The starting design was an antibody Fv set against a TfoX N-terminal domain-containing protein from an unclassified Armatimonadota bacterium. All structures and changes in binding described here were predicted, not measured.

Target sequence: MPNDKAQIEAWMAQMNAHTPVRTRAMFGGHGFYAGDIFFALADDNHLYFKVDDSNRADFESHGMEPFVPWPGAAPMGYYPLPTAILNDPEELGVWMDAAIAVAEANKKPARPRKKKA

Starting design: VH: EVKLEESGGGLVQPGGSMKLSCVASGFDFSSAIMNWVRQSPEKGLEWVAEIESKSHDYGTHYAESVKGRFTISRDDSKSSVYLQMNNLRPEDTGIYYCTRSIMLVLVYWGQGTLVTVSA VL: DIVLTQSPASLAVSLGQRATISCRASESVVNPIADALNWFQQKPGQPPKLLIYSASNRLSGVPARFSGSGSGTDFSLNIHPMEEDDIAMYFCQQSFDHPWTFGGGTKLEIK

Predicted structure:
């Protein structure tokens, strides 16, 4: 739909300028993949990147806090991408590479799905 | 804070129709994914249907046992989700819960409304 | 459809002891974010209440004596120490693939 689709398209254009990215509707929002590596998600018009101990300090230095999907939930290993980074193509590429590396290092073996959801 | 209140259950004959309603409050309904889950002594808990938000084109999914007979719908202006049930069968008997899912988790549940399908 | 097999169907545990309920999925329930396996508690006349989501995440307000573990296809809910308030039905549930499915339930009682 207009607002969410336009925002998704804009983020896709920005990220694809750095490396091929595909998106799928999932989790009530969108997931983003580099190849088979799920490294980012979008929820409520916010873009979140995968984080672990290796890149957490970057997000925290920009005042970002982990995604908590509802009150009382545990924080997830995803943090909002700072606007300053999103709007800087070279920095965006650096932060994307880090999130992809985090996601690749933490990727669980997955079984192929037989049916569409 | 979050409240989900189902209504519209009751007794209906096989082959009949019934429409359930659920009124929500305490959250941004227009961005929420809503579900119906039913429970019976014989079959236990069964997920029935899901309707996505406007941003996902109000996409719907159904359990195979209800496809073609049940229709989930919503009215965001009334913060309400509905379940139209047609061609009802005795095995559709149960308590029907309205639920909100977040990140694929059935987080919030209503108290349920009883549907009895009996001759 | 992914079948969830809970065992045992009924369990009696002495106060203060450990209750262990298992749930086995017919297929892996791992998605890109988590093991999509959740645990619910249900007391008579009430709707199911979420306890544990994504295999091991305990909701705020759920007592620390509840813990979830496992991954892939094999999952467990542990209650230690067992208290009277824990007498209830317990259900596992997968949200990996439609249709979402539930286990058959485990009735937990005091011995």
């Amino acid at each position: 739909m207009p607002n969410d689709k336009a925002q998704i398209e804009a983020w896709m254009a920005q990220m694809n300028a750095h490396t091929p990215v595909r998106t799928r509707a999932m989790f009530g929002g969108h997931g983003f993949y580099a190849g088979d590596i799920f490294f980012a998600l979008a929820d409520d018009n916010h873009l979140y990147f995968k984080v672990d101990d290796s890149n957490r300090a970057d997000f925290e230095s920009h005042g970002m806090e982990p995604f908590v999907p509802w009150p009382g939930a545990a924080p997830m290993g995803y943090y909002p991408l700072p606007t300053a980074i999103l709007n800087d193509p070279e920095e965006l590429g650096v932060w994307m590479d880090a999130a992809i590396a985090v996601a690749e290092a933490n990727k669980k073996p997955a079984r192929p799905r037989k049916k569409k959801a | 804070e979050v409240k989900l209140e189902e209504s519209g259950g009751g007794l209906v004959q096989p082959g009949g129709s019934m429409k359930l309603s659920c009124v929500a409050s305490g959250f941004d309904f227009s961005s929420a994914i809503m579900n119906w889950v039913r429970q019976s002594p014989e079959k236990g808990l069964e997920w029935v249907a899901e309707i996505e938000s406007k941003s996902h084109d109000y996409g719907t999914h159904y359990a195979e046992s209800v496809k073609g007979r049940f229709t989930i719908s919503r009215d965001d202006s009334k913060s309400s989700v509905y379940l139209q049930m047609n061609n009802l069968r005795p095995e559709d008997t149960g308590i029907y819960y309205c639920t909100r899912s977040i990140m694929l988790v059935l987080v919030y549940w209503g108290q349920g409304t009883l549907v009895t399908v009996s001759a | 459809d992914i079948v969830l097999t809970q065992s045992p169907a009924s369990l009696a545990v002495s106060l203060g002891q450990r209750a262990t309920i298992s749930c086995r999925a017919s297929e892996s329930v791992v998605n890109p974010i988590a093991d999509a396996l959740n645990w619910f508690q249900q007391k008579p006349g009430q709707p199911p209440k979420l306890l544990i989501y994504s295999a091991s995440n305990r909701l705020s307000g759920v007592p620390a004596r509840f813990s979830g573990s496992g991954s892939g296809t094999d999952f467990s809910l542990n209650i230690h120490p067992m208290e009277e308030d824990d007498i209830a039905m317990y259900f596992c549930q997968q949200s990996f693939d439609h249709p979402w499915t539930f286990g058959g339930g485990t009735k937990l009682e005091i011995k």

Residues are numbered sequentially along each chain, not by an antibody convention. CDR-H3 lay against target F27 and the loop around W70, which the light chain also gripped. CDR-L1 covered target F27, F38, M76 and Y78, while salt bridges reached target K5, K108 and R113. Each round altered the best design so far, the incumbent.

## Round 1: CDR-L1

Light-chain P32->S and D35->Y replaced a proline resting on target F38 and an aspartate paired with target K108. With these substitutions, predicted affinity fell sharply. The variant could not be placed reliably. Losing the rigid proline, the charge pair or both may have been responsible.

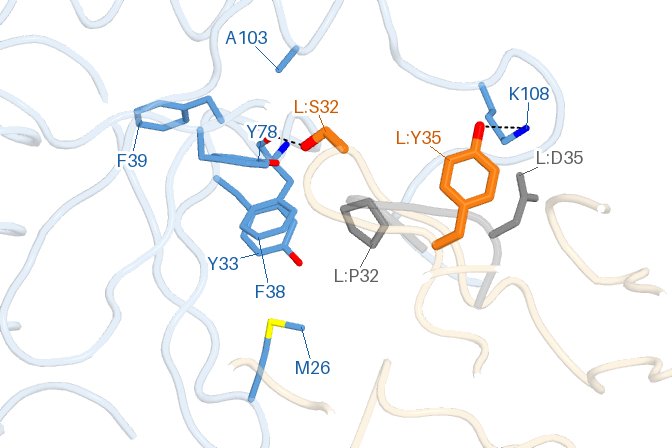
Light-chain P32->S and D35->Y near target F38 and K108, with old side chains gray, new ones orange and target residues blue. Each close-up shows one of several predicted models, with close polar atoms joined by dashes; the text follows the consensus of the predictions, so the two can differ.

## Round 2: CDR-H3 and light-chain framework

Heavy-chain L104->F changed a contact with target F27. Light-chain Y53->S removed a ring that touched target W70 and A73 and hydrogen-bonded to the A74 backbone. The predicted advantage went to the incumbent. The phenylalanine still met F27, but the serine only grazed W70, suggesting it was too short.

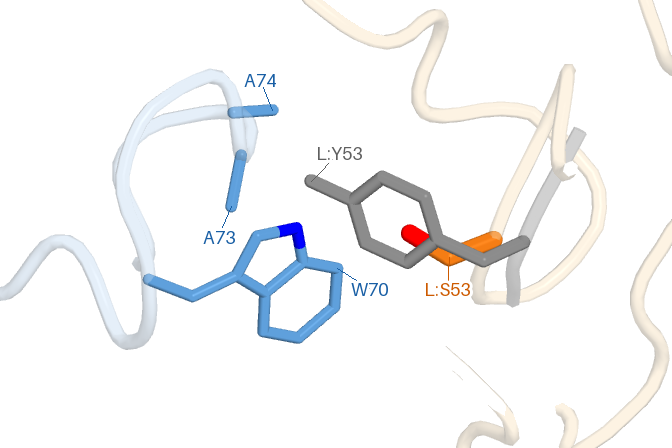
Light-chain Y53->S beside target W70, A73 and A74.

## Round 3: Light-chain framework and CDR-L3

Light-chain Y53->L replaced the same tyrosine, and light-chain D97->Q neutralized the partner of target R113. The bottom line was much poorer predicted binding. No dependable pose emerged. Leucine could not supply the tyrosine's hydrogen bond, nor glutamine the salt bridge, and either loss might have mattered.

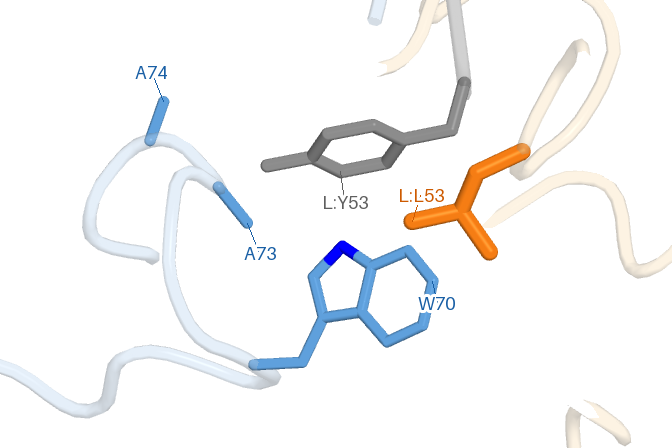
Light-chain Y53->L beside target W70, A73 and A74.

## Round 4: CDR-H2

Heavy-chain D57->Y replaced the aspartate paired with target K5. With this substitution, modelled affinity dropped. The tyrosine only brushed K5, and a new contact between heavy-chain H56 and target A25 apparently did not repay the lost salt bridge.

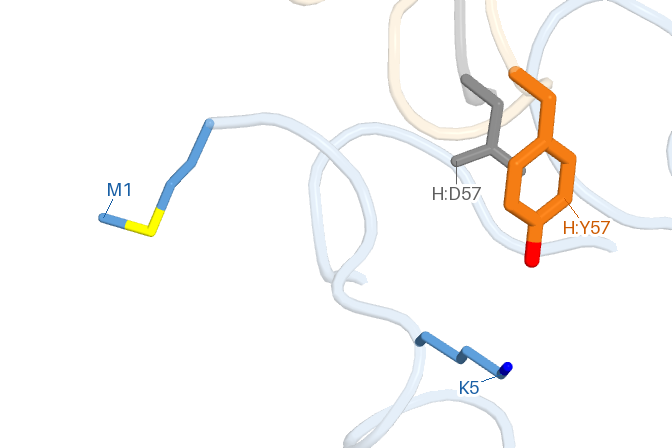
Heavy-chain D57->Y near target M1 and K5.

## Round 5: CDR-H3

Heavy-chain L104->I moved the branch point of a side chain lying against target F27. The computed comparison favored the incumbent. Isoleucine still touched F27, so the contacts did not explain the decline.

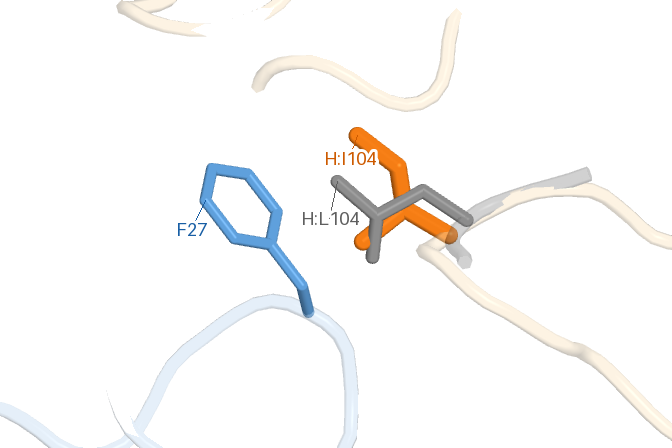
Heavy-chain L104->I against target F27.

## Round 6: CDR-L2 and CDR-L3

Light-chain N57->F replaced a contact with target A74, while light-chain H98->F changed a residue with no lasting target contact. The net result was poorer predicted binding. The variant's placement was uncertain, leaving no way to tell which phenylalanine was at fault.

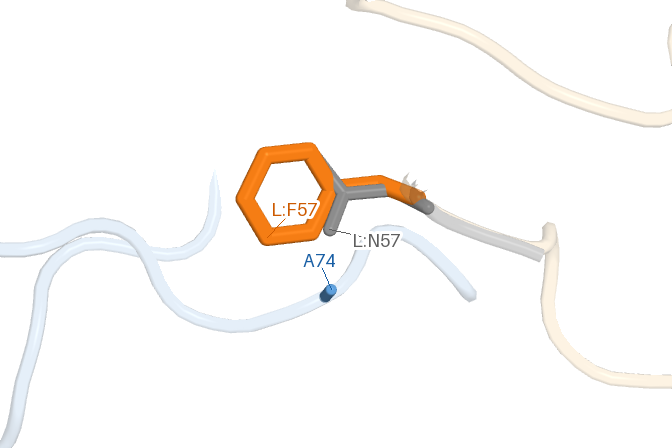
Light-chain N57->F near target A74.

## Round 7: CDR-L1

Light-chain N31->D and P32->I changed neighbors touching target F27 and F38, respectively. With this pair, expected affinity fell steeply. No convincing complex was obtained. As in round 1, losing the proline may have loosened the loop, although the added charge was another candidate.

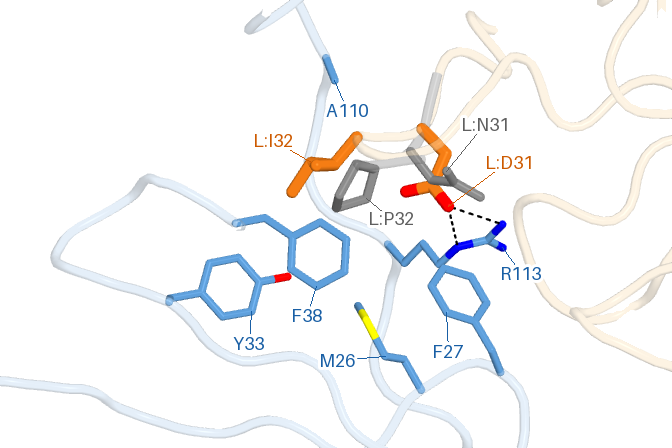
Light-chain N31->D and P32->I near target M26, F27 and F38.

## Round 8: CDR-L1

Light-chain V30->I enlarged a side chain resting against target K108. Against the incumbent, predicted binding was roughly a tie, and the valine stayed. Isoleucine kept the contact, while light-chain I33 lost target Y78. The extra carbon seemed to add nothing useful.

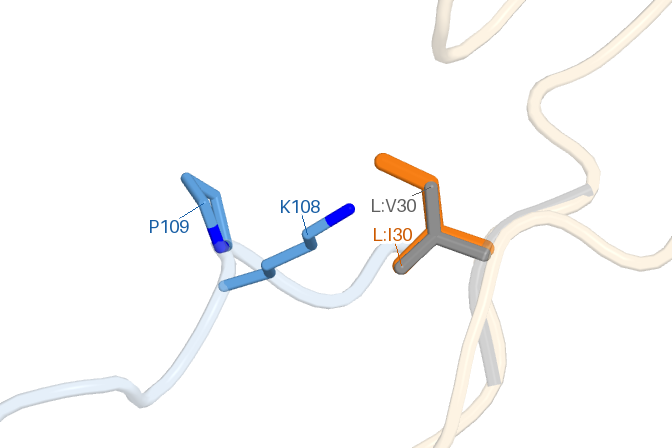
Light-chain V30->I beside target K108 and P109.

## Round 9: CDR-L1 and CDR-L3

Light-chain S28->W and F96->Q altered contacts with target R111 and R113, respectively. On balance, modelled binding was poorer. Tryptophan spread over target P109, A110 and R111, but glutamine let go of R113. Light-chain N31 and I33 also lost target F27 and Y78, so gains at the rim may have cost more central packing.

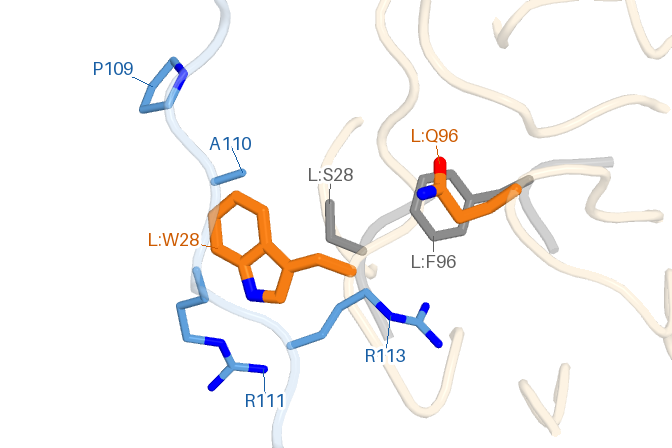
Light-chain S28->W and F96->Q along target P109, A110, R111 and R113.

## Round 10: CDR-L2

Light-chain L59->Q put an amide in place of a leucine lying against target W70. With this substitution, predicted affinity rose greatly, and the variant became the incumbent. Glutamine hydrogen-bonded to W70, probably satisfying a polar group that leucine could only cover. Light-chain P32 also gained target M26, although light-chain S60 lost its backbone hydrogen bond to target G72.

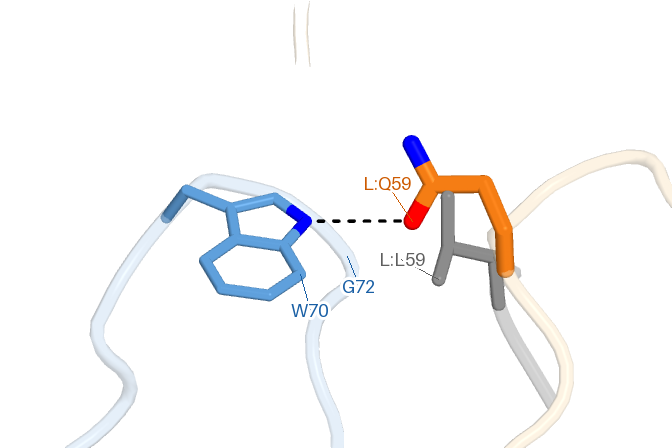
Light-chain L59->Q beside target W70 and G72.

## Round 11: CDR-H2 and CDR-H3

Heavy-chain H56->N replaced a histidine that now touched target G28 and hydrogen-bonded to its backbone. Heavy-chain L104->D put a charge beside target F27. The predicted advantage went to the variant, and both substitutions were kept. Asparagine preserved the hydrogen bond, aspartate still met F27, and heavy-chain D57 regained its salt bridge to target K5, which had lapsed in the incumbent. That pairing may have helped, but neither substitution could be credited alone.

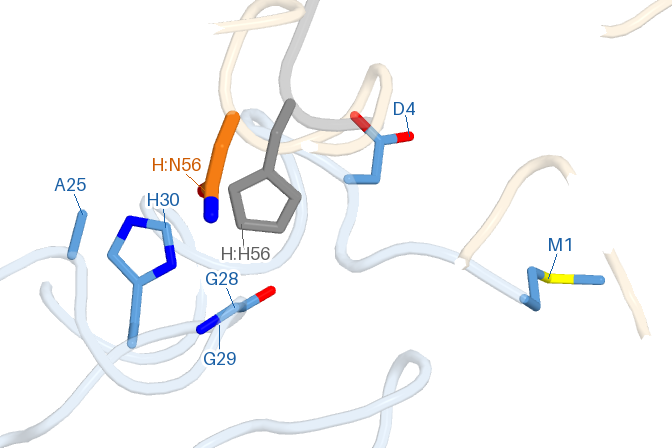
Heavy-chain H56->N near target A25, G28, G29 and H30.

## Round 12: CDR-H2 and CDR-H3

Heavy-chain S55->Q lengthened a residue by then touching target P2 and N3, while heavy-chain I102->L reshaped one against target P69 and W70. Overall, computed binding was essentially unaffected, and neither was adopted. Glutamine shifted to target D4 and leucine kept only W70, changes that were either minor or offsetting.

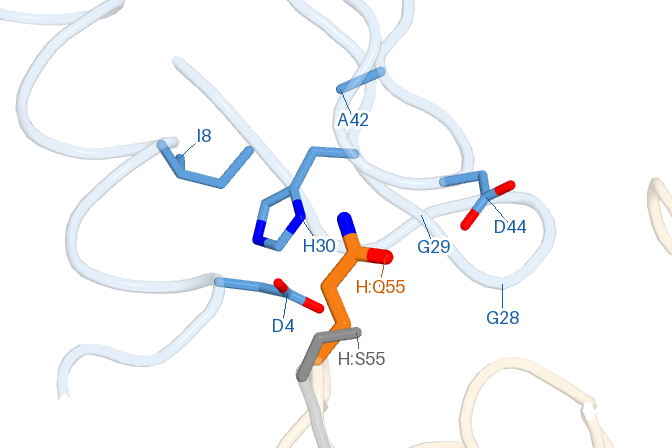
Heavy-chain S55->Q near target D4, H30 and D44.

## Round 13: CDR-H2 and CDR-L1

Heavy-chain S55->L replaced the same serine. Light-chain I33->G removed a side chain nestled among target F27, F38, M76 and Y78. With these substitutions, predicted affinity plunged. The variant found no trustworthy pose. Emptying that hydrophobic cluster was the likelier cause, though the leucine was not tested separately.

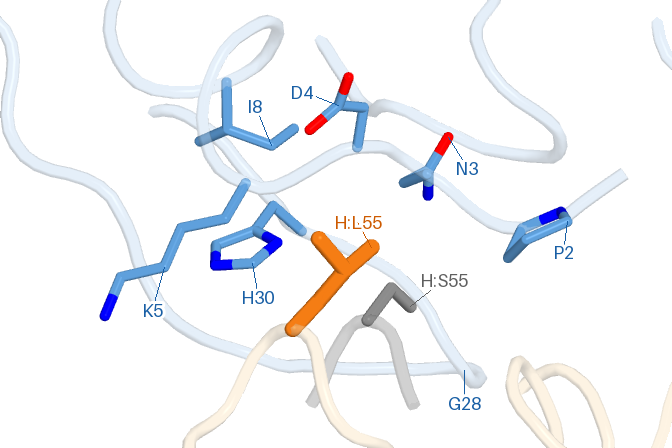
Heavy-chain S55->L near target P2, N3, D4 and K5.

## Round 14: Light-chain framework

Light-chain Y53->F removed just the hydroxyl from the tyrosine that touched target W70 and A73 and bonded to the A74 backbone. The modelled comparison strongly favored the incumbent. The ring still met those residues, but the hydrogen bond was gone. Light-chain N57 and S60 recovered earlier contacts, while heavy-chain M103 lost target P69 and light-chain P32 lost target M26. The hydroxyl probably anchored the interface, consistent with rounds 2 and 3.

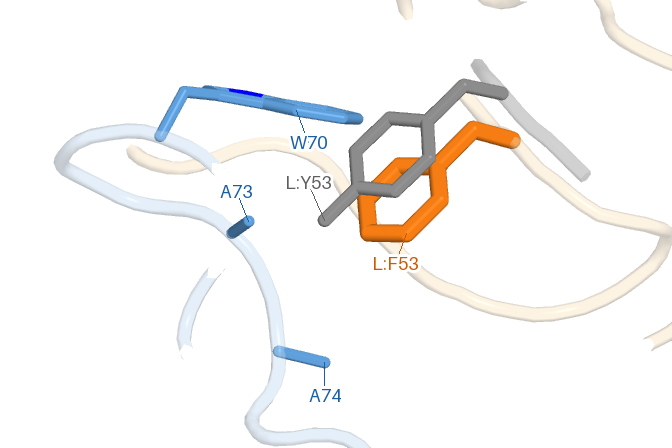
Light-chain Y53->F beside target W70, A73 and A74.

## Round 15: CDR-H1 and CDR-H3

Heavy-chain S30->L and Y108->Q changed residues that skimmed target P2 and target W70 and P71, respectively. The upshot was poorer predicted binding. Neither replacement held a contact, and light-chain S60 left target G72. The tyrosine may have helped seat that loop, but the substitutions were not separated.

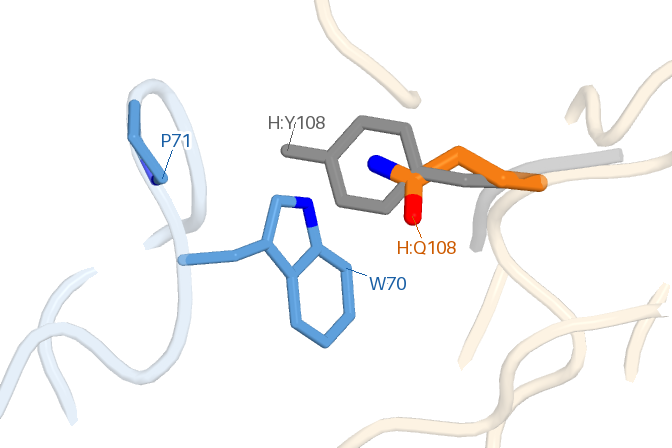
Heavy-chain Y108->Q near target W70 and P71.

## Round 16: CDR-H1

Heavy-chain S31->T enlarged a serine that grazed target P2, and heavy-chain I33->V shortened a side chain against target G28. With this pair, expected affinity rose, and both were carried forward. Threonine reached target D44, valine eased away from G28, and heavy-chain N56 added a hydrogen bond to the target G29 backbone. Together they may have let the glycine loop settle more favorably.

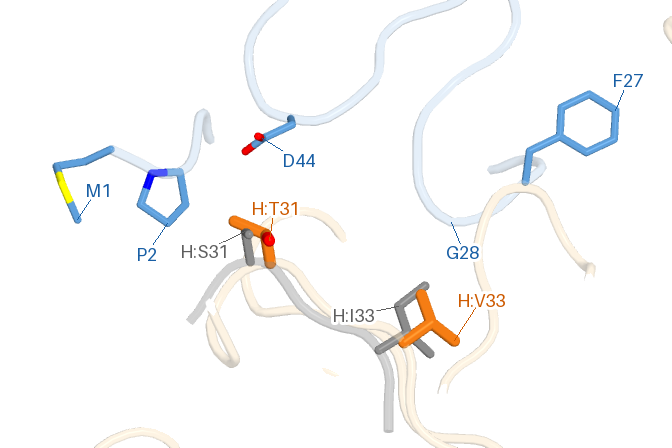
Heavy-chain S31->T and I33->V near target P2, G28 and D44.

## Round 17: CDR-H2 and CDR-H3

Heavy-chain N56->F replaced the amide bonded to the backbone of target G28 and G29, and heavy-chain D104->M changed the contact with target F27. The incumbent held a large predicted advantage. Methionine still met F27, while phenylalanine covered target G28, G29 and H30 without hydrogen bonding. Masking those backbone groups plausibly hurt, though losing the aspartate could also have contributed.

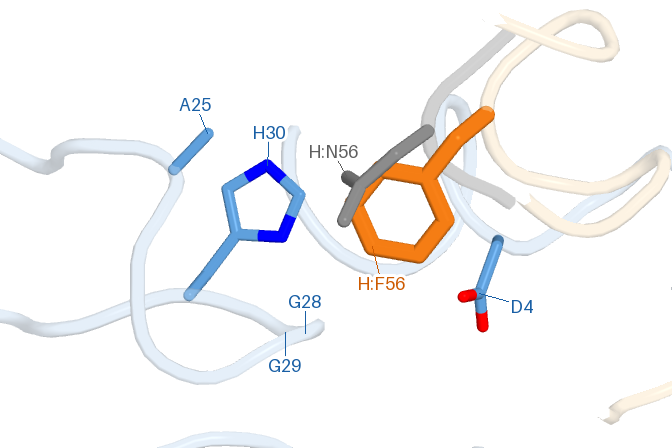
Heavy-chain N56->F near target G28, G29 and H30.

## What the target favored

The best design came from round 16 and carried heavy-chain S31->T, I33->V, H56->N and L104->D with light-chain L59->Q. It was predicted to bind far better than the starting design, through a confidently modelled interface.

Final design: VH: EVKLEESGGGLVQPGGSMKLSCVASGFDFSTAVMNWVRQSPEKGLEWVAEIESKSNDYGTHYAESVKGRFTISRDDSKSSVYLQMNNLRPEDTGIYYCTRSIMDVLVYWGQGTLVTVSA VL: DIVLTQSPASLAVSLGQRATISCRASESVVNPIADALNWFQQKPGQPPKLLIYSASNRQSGVPARFSGSGSGTDFSLNIHPMEEDDIAMYFCQQSFDHPWTFGGGTKLEIK

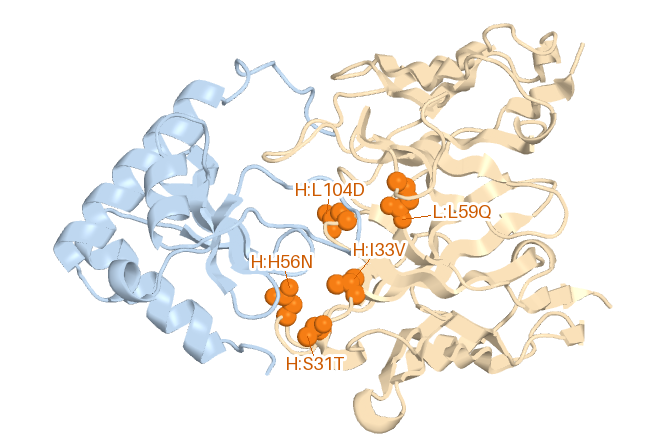
The final complex, with the target pale blue, the binder pale orange and side chains differing from the start as orange spheres.

The predictions favored a hydrophobic center bordered by well-placed polar groups. Light-chain P32 and I33 and heavy-chain M103 covered the patch around target F27, while heavy-chain I102, V105 and V107 lay against target W70. The clearest preferences were for hydrogen bonding to the W70 loop, through tyrosine at light-chain 53 and glutamine at light-chain 59.

Acidic partners suited the target's lysines, at heavy-chain 57 and, less certainly, light-chain 35. Paired substitutions also favored asparagine at heavy-chain 56 for the glycine backbone, threonine and valine at heavy-chain 31 and 33, and aspartate at heavy-chain 104, where no hydrophobic replacement appeared in an improved design.

The changes to avoid were those that traded hydrogen bonds or salt bridges for nonpolar bulk and, on weaker evidence, those that removed light-chain P32 or I33.